The starting design is a 125-residue nanobody directed at a bacterial ferrous iron transporter FeoA-like domain-containing protein. Its structures and all effects on binding come from computational prediction, not laboratory measurement.

Target: MKTLKDCQKSQKVRVVKLHAPKELKQRLISFGIMKDTILQVMEYAPAKSTIKIKIGKMSLALRAKEAEFIEVELI

Starting design: QVQLVESGGGLVQTGGSLRLSCAASGRTSSIFQMGWFRQAPGKEREFVSSINVSTGNTFYANSVKGRFTISRDNAKNTVYLQMNSLKAEDTAVYYCAAIIALRVGGFPFLSPFYWGQGTQVTVSS

Modelled complex:
Amino acid sequence: MKTLKDCQKSQKVRVVKLHAPKELKQRLISFGIMKDTILQVMEYAPAKSTIKIKIGKMSLALRAKEAEFIEVELI
Amino acid sequence: QVQLVESGGGLVQTGGSLRLSCAASGRTSSIFQMGWFRQAPGKEREFVSSINVSTGNTFYANSVKGRFTISRDNAKNTVYLQMNSLKAEDTAVYYCAAIIALRVGGFPFLSPFYWGQGTQVTVSS
């Protein structure tokens, strides 16, 4: 299973499934992160502890443990 | 430090329309995202719709796309949910939700929701 945590800088991915606990899943969905959403990995904090992503015109930082719940496929 | 008050719920016939309002007060300048969730009896709370305050981007659950429209009045710190073509399955308590921008090292992070108290929507045939 490939997750958002496993992606490289600049890659565009499609969300396949959210494996997150209910509260985190609801928060992700409220930002439009759900099946078929296109995300782009923008940059990493030191030690890849956080991942900045772009969703359309919006940018959001995720912790590595949050990103590992987001199953993706490269596009 | 943010209070959310829903209004506009009520009883409506199948095929009808209803408009919900959610007025935010308190530290509203920090609100990053607002939206609606709903909870039917015996079911878990589910996402309905949301809007990003800074970009205006809107998001909808598949079950409501084409029937519900979310909008925001920035001057009043109020979001609206226009619900058209209502079905029995739309019967639920509707909760307004808000996310405050929380930044660490200049990046906005996910934060927990602030919730309103809910407004009942009942759709009957």

Numbering is sequential along each chain rather than by an antibody scheme. The nanobody's CDR loops and framework gather around a target helix carrying Gln26, Arg27, Ser30 and Phe31. CDR3 also lies along a target strand, where the binder's Pro108 forms a backbone hydrogen bond with Ala61. Below, mutated residues always belong to the binder and their contacts to the target. Each trial modifies the parent, the best design so far.

## Trial 1: positions 33 and 113

Methionine goes in place of Gln33 (CDR1), which hydrogen-bonds to the target's Ser30 backbone and contacts Phe31. Glycine replaces Phe113 (CDR3), which rests on Gln26 and Arg27. Predicted affinity following these mutations turns out lower, and the parent stays. No reliable pose emerges; losing either the hydrogen bond or the ring could be responsible.

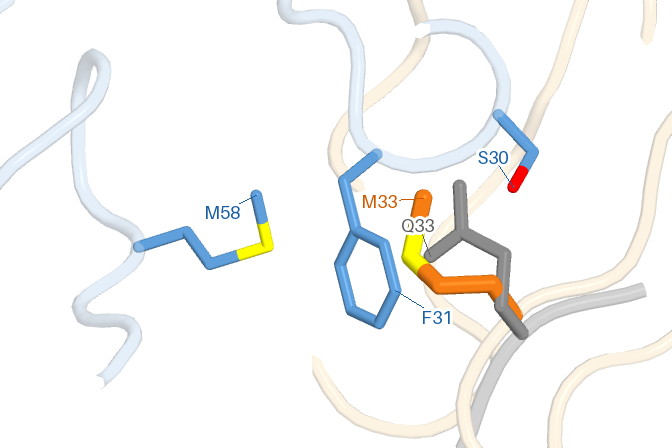
Methionine in place of Gln33 near target Ser30, Phe31 and Met58, with the old side chain gray, the new one orange and target residues blue. Here and below, any dashes link polar atoms that lie close in one sampled model; some don't hold up in repeat predictions, and the text doesn't count them.

## Trial 2: positions 107, 109 and 113

Tyrosine, leucine and methionine go in place of Phe107, Phe109 and Phe113, all in CDR3. Phe107 touches Glu43, Lys52 and Ala61; Phe109 touches Thr50, Ala61 and Arg63; Phe113 touches Gln26 and Arg27. Modelled binding strength seems higher, and this variant becomes the parent.

Tyr107 meets Lys52, Ser59 and Leu60, Leu109 covers Ala61 to Arg63, and Met113 keeps both earlier contacts. The binder's Leu110 gains a backbone hydrogen bond with Ala61. The loop may sit better against the strand, though no single mutation can be credited.

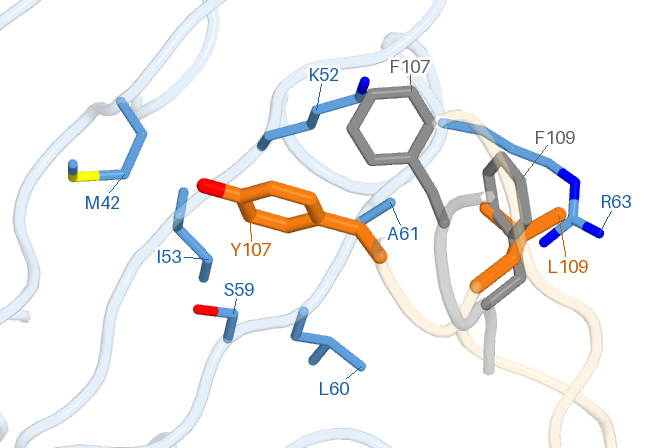
Tyrosine in place of Phe107 and leucine in place of Phe109, with target Lys52, Ser59, Leu60, Ala61 and Arg63.

## Trial 3: positions 33, 57 and 111

Threonine goes in place of Gln33, the hydrogen-bond partner of target Ser30. Isoleucine replaces Asn57 (CDR2), which grazes Ile55, Lys57 and Met58, and glutamate replaces Ser111 (CDR3), which grazes Arg27. The combination is predicted to be unfavorable for binding and is dropped.

Thr33 contacts Ser30 and Phe31 without the hydrogen bond, Ile57 stays peripheral, and Glu111 forms a salt bridge with Arg63. The binder's Leu110 leaves Arg27 and Leu28 for Leu60. The individual effects cannot be separated here.

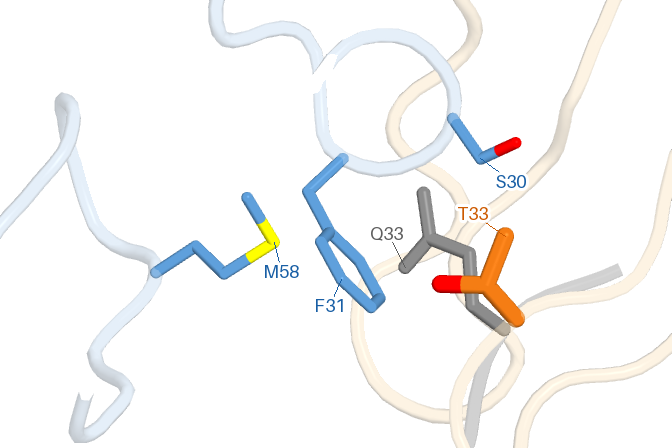
Threonine in place of Gln33, with target Ser30, Phe31 and Met58.

## Trial 4: position 50

Phenylalanine goes in place of Ser50 (CDR2), which sits against the target's Ser30 and hydrogen-bonds to its backbone. Computed affinity turns out much lower, so serine stays. The complex has no dependable pose, probably because the ring is too large and cannot make the hydrogen bond.

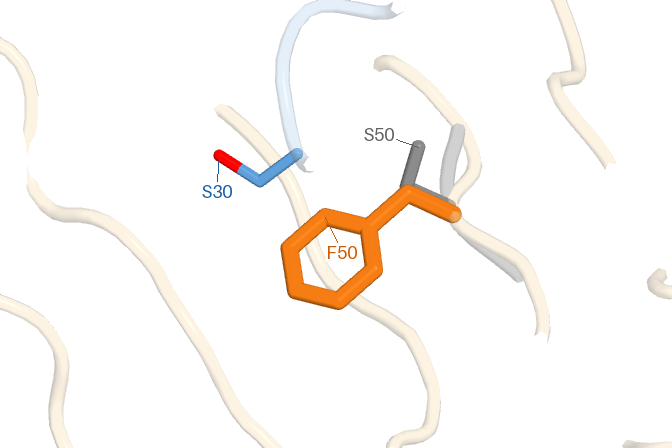
Phenylalanine in place of Ser50, with target Ser30.

## Trial 5: positions 33 and 99

Threonine goes in place of Gln33, and valine in place of Ile99 (CDR3). Both old residues touch Phe31, and Gln33 also hydrogen-bonds to target Ser30. Predicted binding strength seems higher than the parent's, and both mutations carry forward.

Thr33 contacts only Ser30, while Val99 retains Phe31. The binder's Tyr107 gains Met42, and its Leu110 shifts toward Leu60 but loses the Ala61 hydrogen bond. Smaller side chains may ease the fit around the helix, and the Gln33 hydrogen bond appears dispensable.

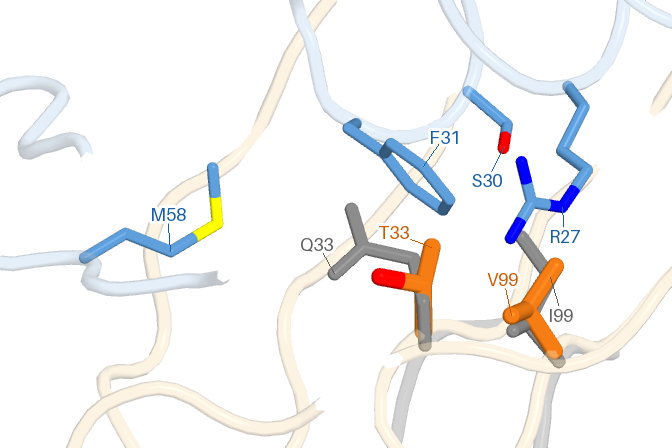
Threonine in place of Gln33 and valine in place of Ile99, with target Arg27, Ser30, Phe31 and Met58.

## Trial 6: positions 55 and 107

Arginine goes in place of Thr55 (CDR2), which brushes Lys57 and Met58. Isoleucine replaces Tyr107, which spans Met42, Lys52, Ile53, Ser59 and Leu60. The pair is computed to be strongly unfavorable and is discarded. Its placement is uncertain. Isoleucine may cover too little of the tyrosine's site, or arginine may be repelled by target Lys57.

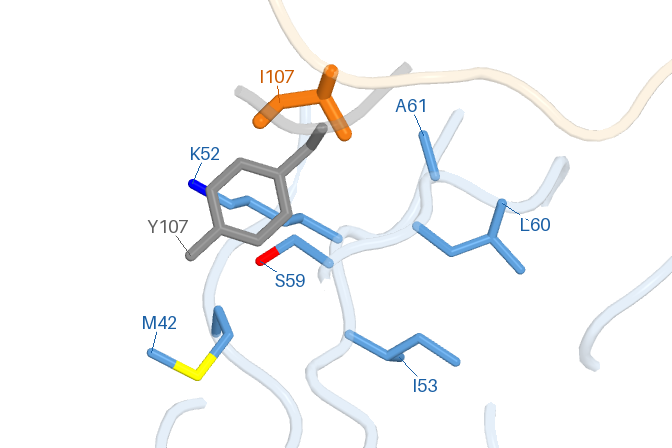
Isoleucine in place of Tyr107, with target Met42, Lys52, Ile53, Ser59, Leu60 and Ala61.

## Trial 7: position 50

Aspartate goes in place of Ser50, which hydrogen-bonds to the target's Ser30 backbone. Modelled affinity turns out much lower, and serine again stays. No convincing pose is found. Since both a ring and a small acid fare poorly, the site probably needs a compact, neutral hydrogen-bond donor.

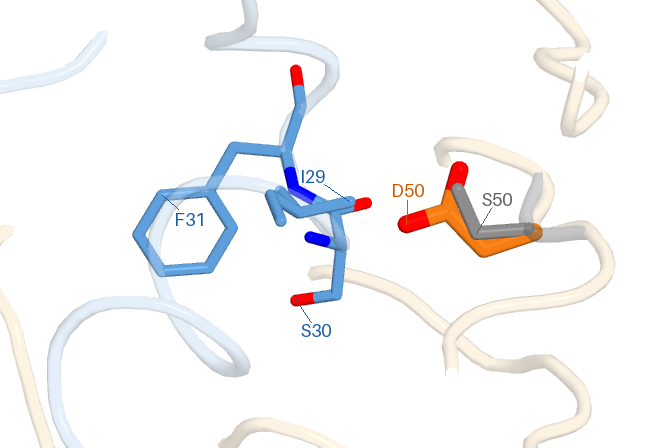
Aspartate in place of Ser50, laid onto the parent's pose, with target Ile29, Ser30 and Phe31.

## Trial 8: position 57

Isoleucine goes in place of Asn57, which lightly touches the target's Ile55, Lys57 and Met58. Predicted binding strength seems higher, making this variant the parent. Ile57 only skims Lys57 and Met58, so the contacts do not explain the gain.

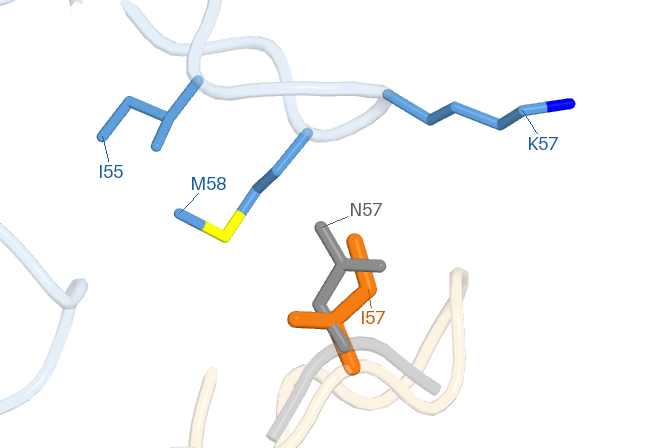
Isoleucine in place of Asn57, with target Ile55, Lys57 and Met58.

## Trial 9: positions 53, 108 and 111

Leucine goes in place of Val53 (CDR2), phenylalanine in place of Pro108, and glutamate in place of Ser111. Val53 has no lasting contact, while the backbones of Pro108 and Ser111 hydrogen-bond to Ala61 and Arg27, respectively. The set is predicted to be strongly unfavorable and is not kept.

Leu53 stays off the target, Phe108 adds a backbone bond to Ser59, and Glu111 trades Arg27 for a salt bridge with Arg63. These new polar contacts may come at the cost of a strained CDR3.

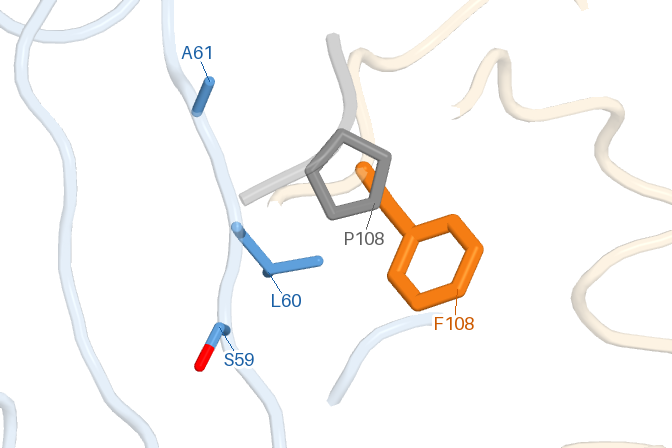
Phenylalanine in place of Pro108, with target Ser59, Leu60 and Ala61.

## Trial 10: position 111

Glutamate alone goes in place of Ser111, whose backbone bonds to Arg27. Computed affinity turns out much lower, and the parent stands.

The Arg63 salt bridge again replaces the Arg27 bond. The binder's Phe37 also loses target Ser30, and its Tyr107 loses Met42. Reaching Arg63 may pull the loop out of position, and this mutation plausibly accounts for the loss in trial 3.

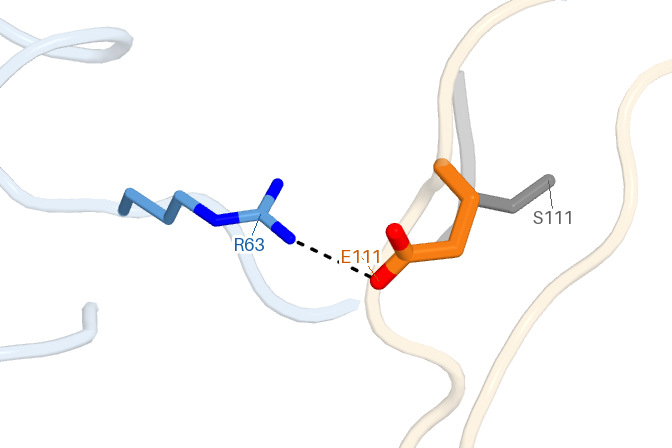
Glutamate in place of Ser111, with target Arg63.

## Trial 11: positions 108 and 111

Phenylalanine goes in place of Pro108 and glutamate in place of Ser111, the backbone partners of Ala61 and Arg27. Modelled binding strength seems far below the parent's, and neither is retained. The Ser59 bond and Arg63 salt bridge both reappear, so the loss in trial 9 does not require Leu53.

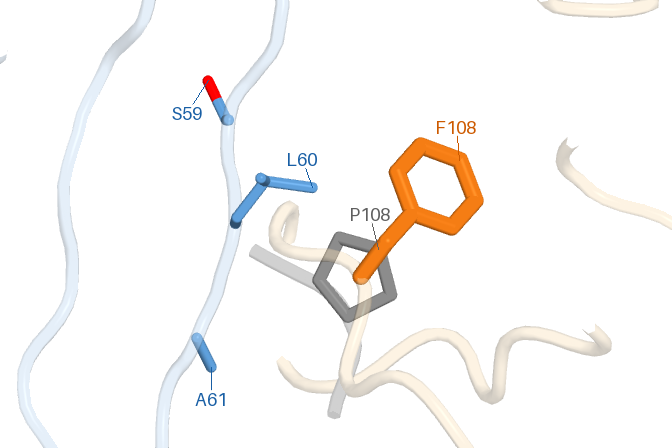
Phenylalanine in place of Pro108, with target Ser59, Leu60 and Ala61.

## Trial 12: positions 30 and 108

Glycine goes in place of the binder's own Ser30 (CDR1), which has no stable contact, and phenylalanine in place of Pro108, which pairs with Ala61. The combination is predicted to be strongly unfavorable and is set aside. Gly30 stays clear of the target, while Phe108 bonds to Ser59 and Ala61. The contacts do not explain the decline, although both mutations could loosen their loops.

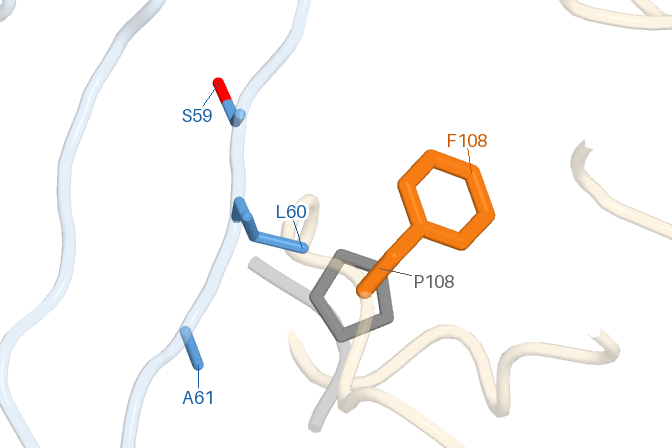
Phenylalanine in place of Pro108, with target Ser59, Leu60 and Ala61.

## Trial 13: positions 55, 59 and 102

Asparagine goes in place of Thr55, which brushes Lys57 and Met58. Tyrosine replaces Phe59 (CDR2), which covers Phe31, Gly32 and Met58, and phenylalanine replaces Leu102 (CDR3), which grazes Arg63. Predicted affinity turns out much lower, leaving the parent unchanged.

Asn55 merely skims Met58, and Phe102 makes no lasting contact. Tyr59 and the binder's Asn52 both lose Met58, so poorer coverage of this methionine may contribute.

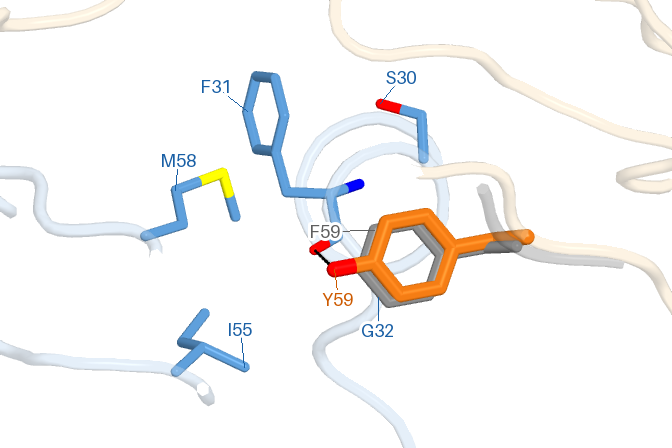
Tyrosine in place of Phe59, with target Ser30, Phe31, Gly32, Ile55 and Met58.

## Trial 14: positions 107, 109 and 110

Histidine goes in place of Tyr107, which spans the patch around Lys52, and phenylalanine in place of Leu109, which touches Ala61 and Arg63. Isoleucine replaces Leu110, which contacts Phe31 and Leu60 and bonds through its backbone to Arg27 and Arg63. Computed binding strength seems much lower, and the variant is dropped. It yields no trustworthy pose, perhaps because three changes of shape disrupt CDR3's fit along the strand.

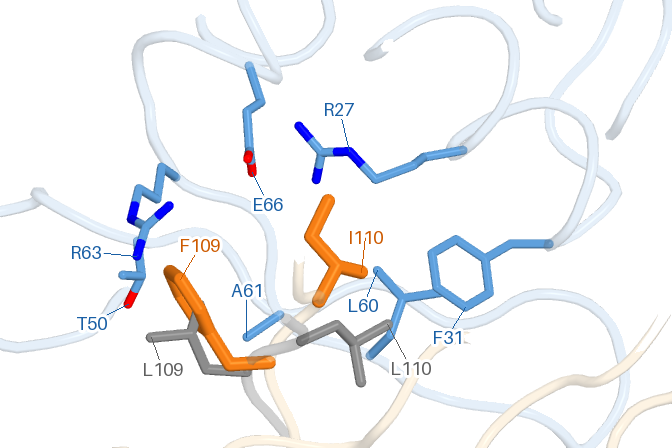
Isoleucine in place of Leu110 and phenylalanine in place of Leu109, with target Arg27, Phe31, Leu60, Ala61 and Arg63.

## Trial 15: positions 55, 99 and 109

Serine goes in place of Thr55, near Lys57 and Met58; proline in place of Val99, against Phe31; and alanine in place of Leu109, against Ala61 and Arg63. The set is modelled as strongly unfavorable and is discarded. The pose is unresolved. Proline may distort the base of CDR3, and alanine may leave the strand uncovered.

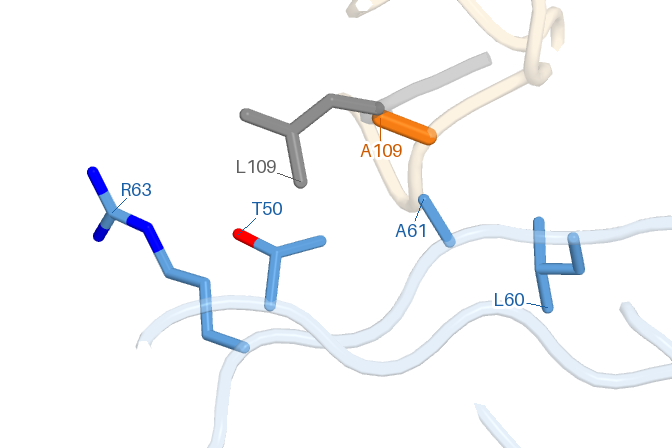
Alanine in place of Leu109, with target Thr50, Leu60, Ala61 and Arg63.

## Trial 16: positions 32, 59 and 102

Tyrosine goes in place of Phe32 (CDR1) and aspartate in place of Phe59, two rings that contact the target's Phe31 and Met58. Methionine replaces Leu102, at the edge of Arg63. Predicted affinity turns out much lower, and the parent remains. No reliable pose results. A charge against this nonpolar patch is a plausible cause, but it is not tested alone.

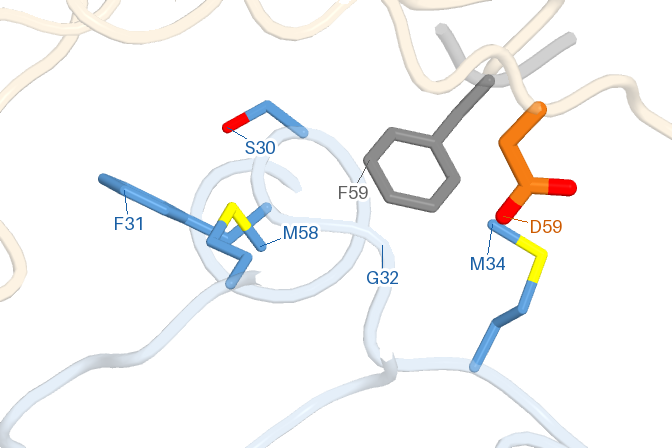
Aspartate in place of Phe59, with target Ser30, Phe31, Gly32, Met34 and Met58.

## Trial 17: position 108

Phenylalanine alone goes in place of Pro108, the backbone partner of Ala61. Modelled binding strength seems far lower, so proline stays. The Ala61 bond persists, and the contacts offer no explanation. Proline may hold CDR3 in a shape suited to the strand, which would fit every trial with Phe108.

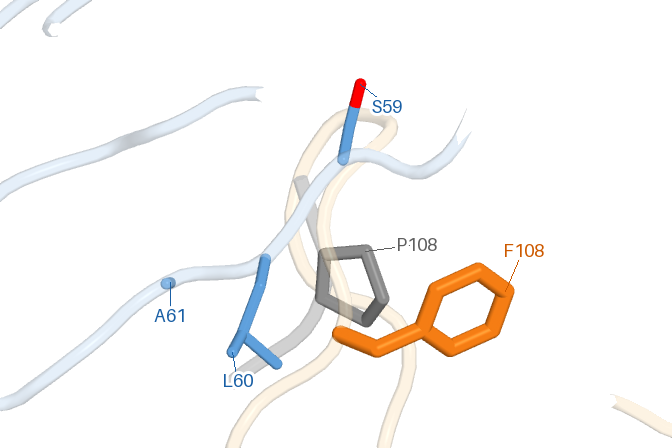
Phenylalanine in place of Pro108, with target Ser59, Leu60 and Ala61.

## Trial 18: positions 32, 33 and 110

Isoleucine goes in place of Phe32, which touches Phe31 and Met58, and asparagine in place of Thr33, which touches target Ser30. Glutamine replaces Leu110, which lies against Phe31 and Leu60 with backbone bonds to Arg27 and Arg63. The combination is predicted to be favorable and becomes the parent.

Ile32 retains only Phe31. Asn33 contacts Phe31 and hydrogen-bonds to both the side chain and backbone of Ser30. Gln110 keeps Phe31, Leu60 and the Arg63 bond, while its side chain bonds to Arg27 and the Ala61 backbone. The amides probably help by satisfying polar groups without sacrificing packing, though neither is isolated.

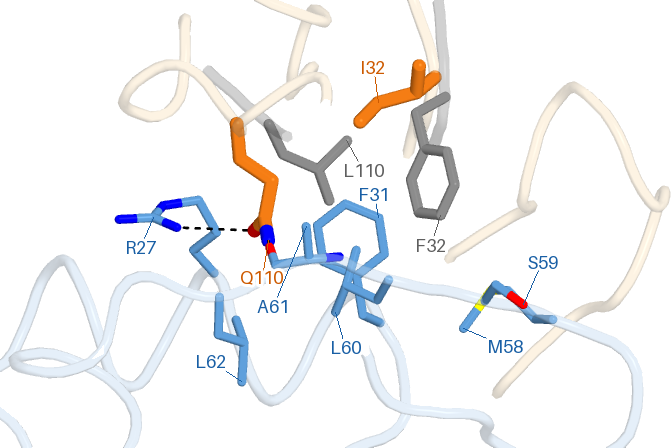
Glutamine in place of Leu110 and isoleucine in place of Phe32, with target Arg27, Phe31, Met58, Leu60 and Ala61.

## Trial 19: positions 33, 100 and 110

Threonine goes in place of Asn33, which bonds to target Ser30, and leucine in place of Gln110, which links Arg27 and Ala61. Glutamate replaces Ile100 (CDR3), which has no steady contact. Computed affinity turns out much lower, and the parent is kept.

The side-chain hydrogen bonds at 33 and 110 vanish, and the binder's Val99 loses Arg27 and Phe31. This supports a role for the amides, although Glu100, still off the target, could also disturb the loop.

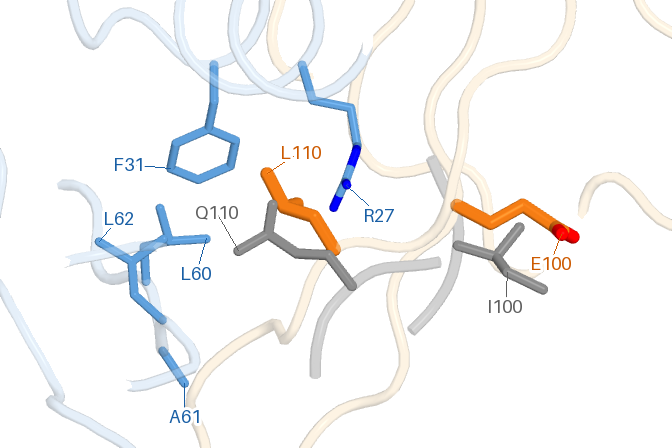
Leucine in place of Gln110 and glutamate in place of Ile100, with target Arg27, Phe31, Leu60, Ala61 and Leu62.

## The resulting design

The best design comes from trial 18. It has a confidently modelled interface and is predicted to bind far better than the start, carrying Ile32, Asn33, Ile57, Val99, Tyr107, Leu109, Gln110 and Met113.

Final design: QVQLVESGGGLVQTGGSLRLSCAASGRTSSIINMGWFRQAPGKEREFVSSINVSTGITFYANSVKGRFTISRDNAKNTVYLQMNSLKAEDTAVYYCAAVIALRVGGYPLQSPMYWGQGTQVTVSS

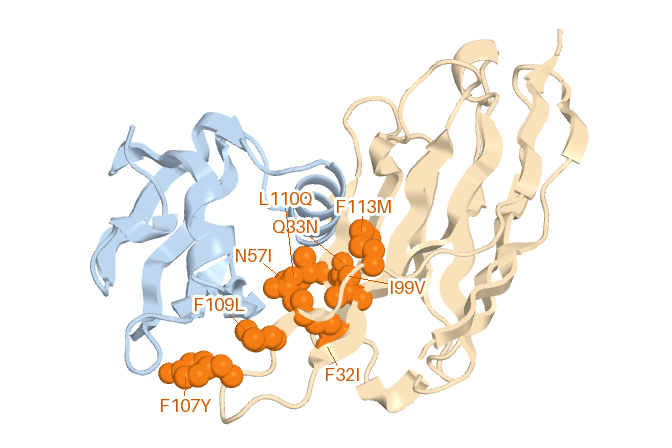
The final complex, with the target pale blue, the binder pale orange and side chains that differ from the start as orange spheres.

## What the target wants

At the target's Ser30, the predictions favor compact, neutral hydrogen-bond donors: the binder's Ser50 and Asn33, flanked by framework Phe37 and Phe47. Around target Phe31 and Met58, they favor nonpolar side chains, supplied by Ile32, Phe59 and Val99, with Ile57 at the rim.

In CDR3, the favored arrangement is Tyr107 against target Lys52, proline at 108, and Leu109 over target Ala61 and Arg63. The binder's Gln110 links helix and strand, while Ser111 and Met113 lie against target Arg27. Many of these preferences rest on combined mutations.

The clearest things to avoid, each predicted to weaken binding sharply on its own, are phenylalanine or aspartate at binder position 50, phenylalanine at 108 and glutamate at 111. The last shows that a new salt bridge need not improve a design.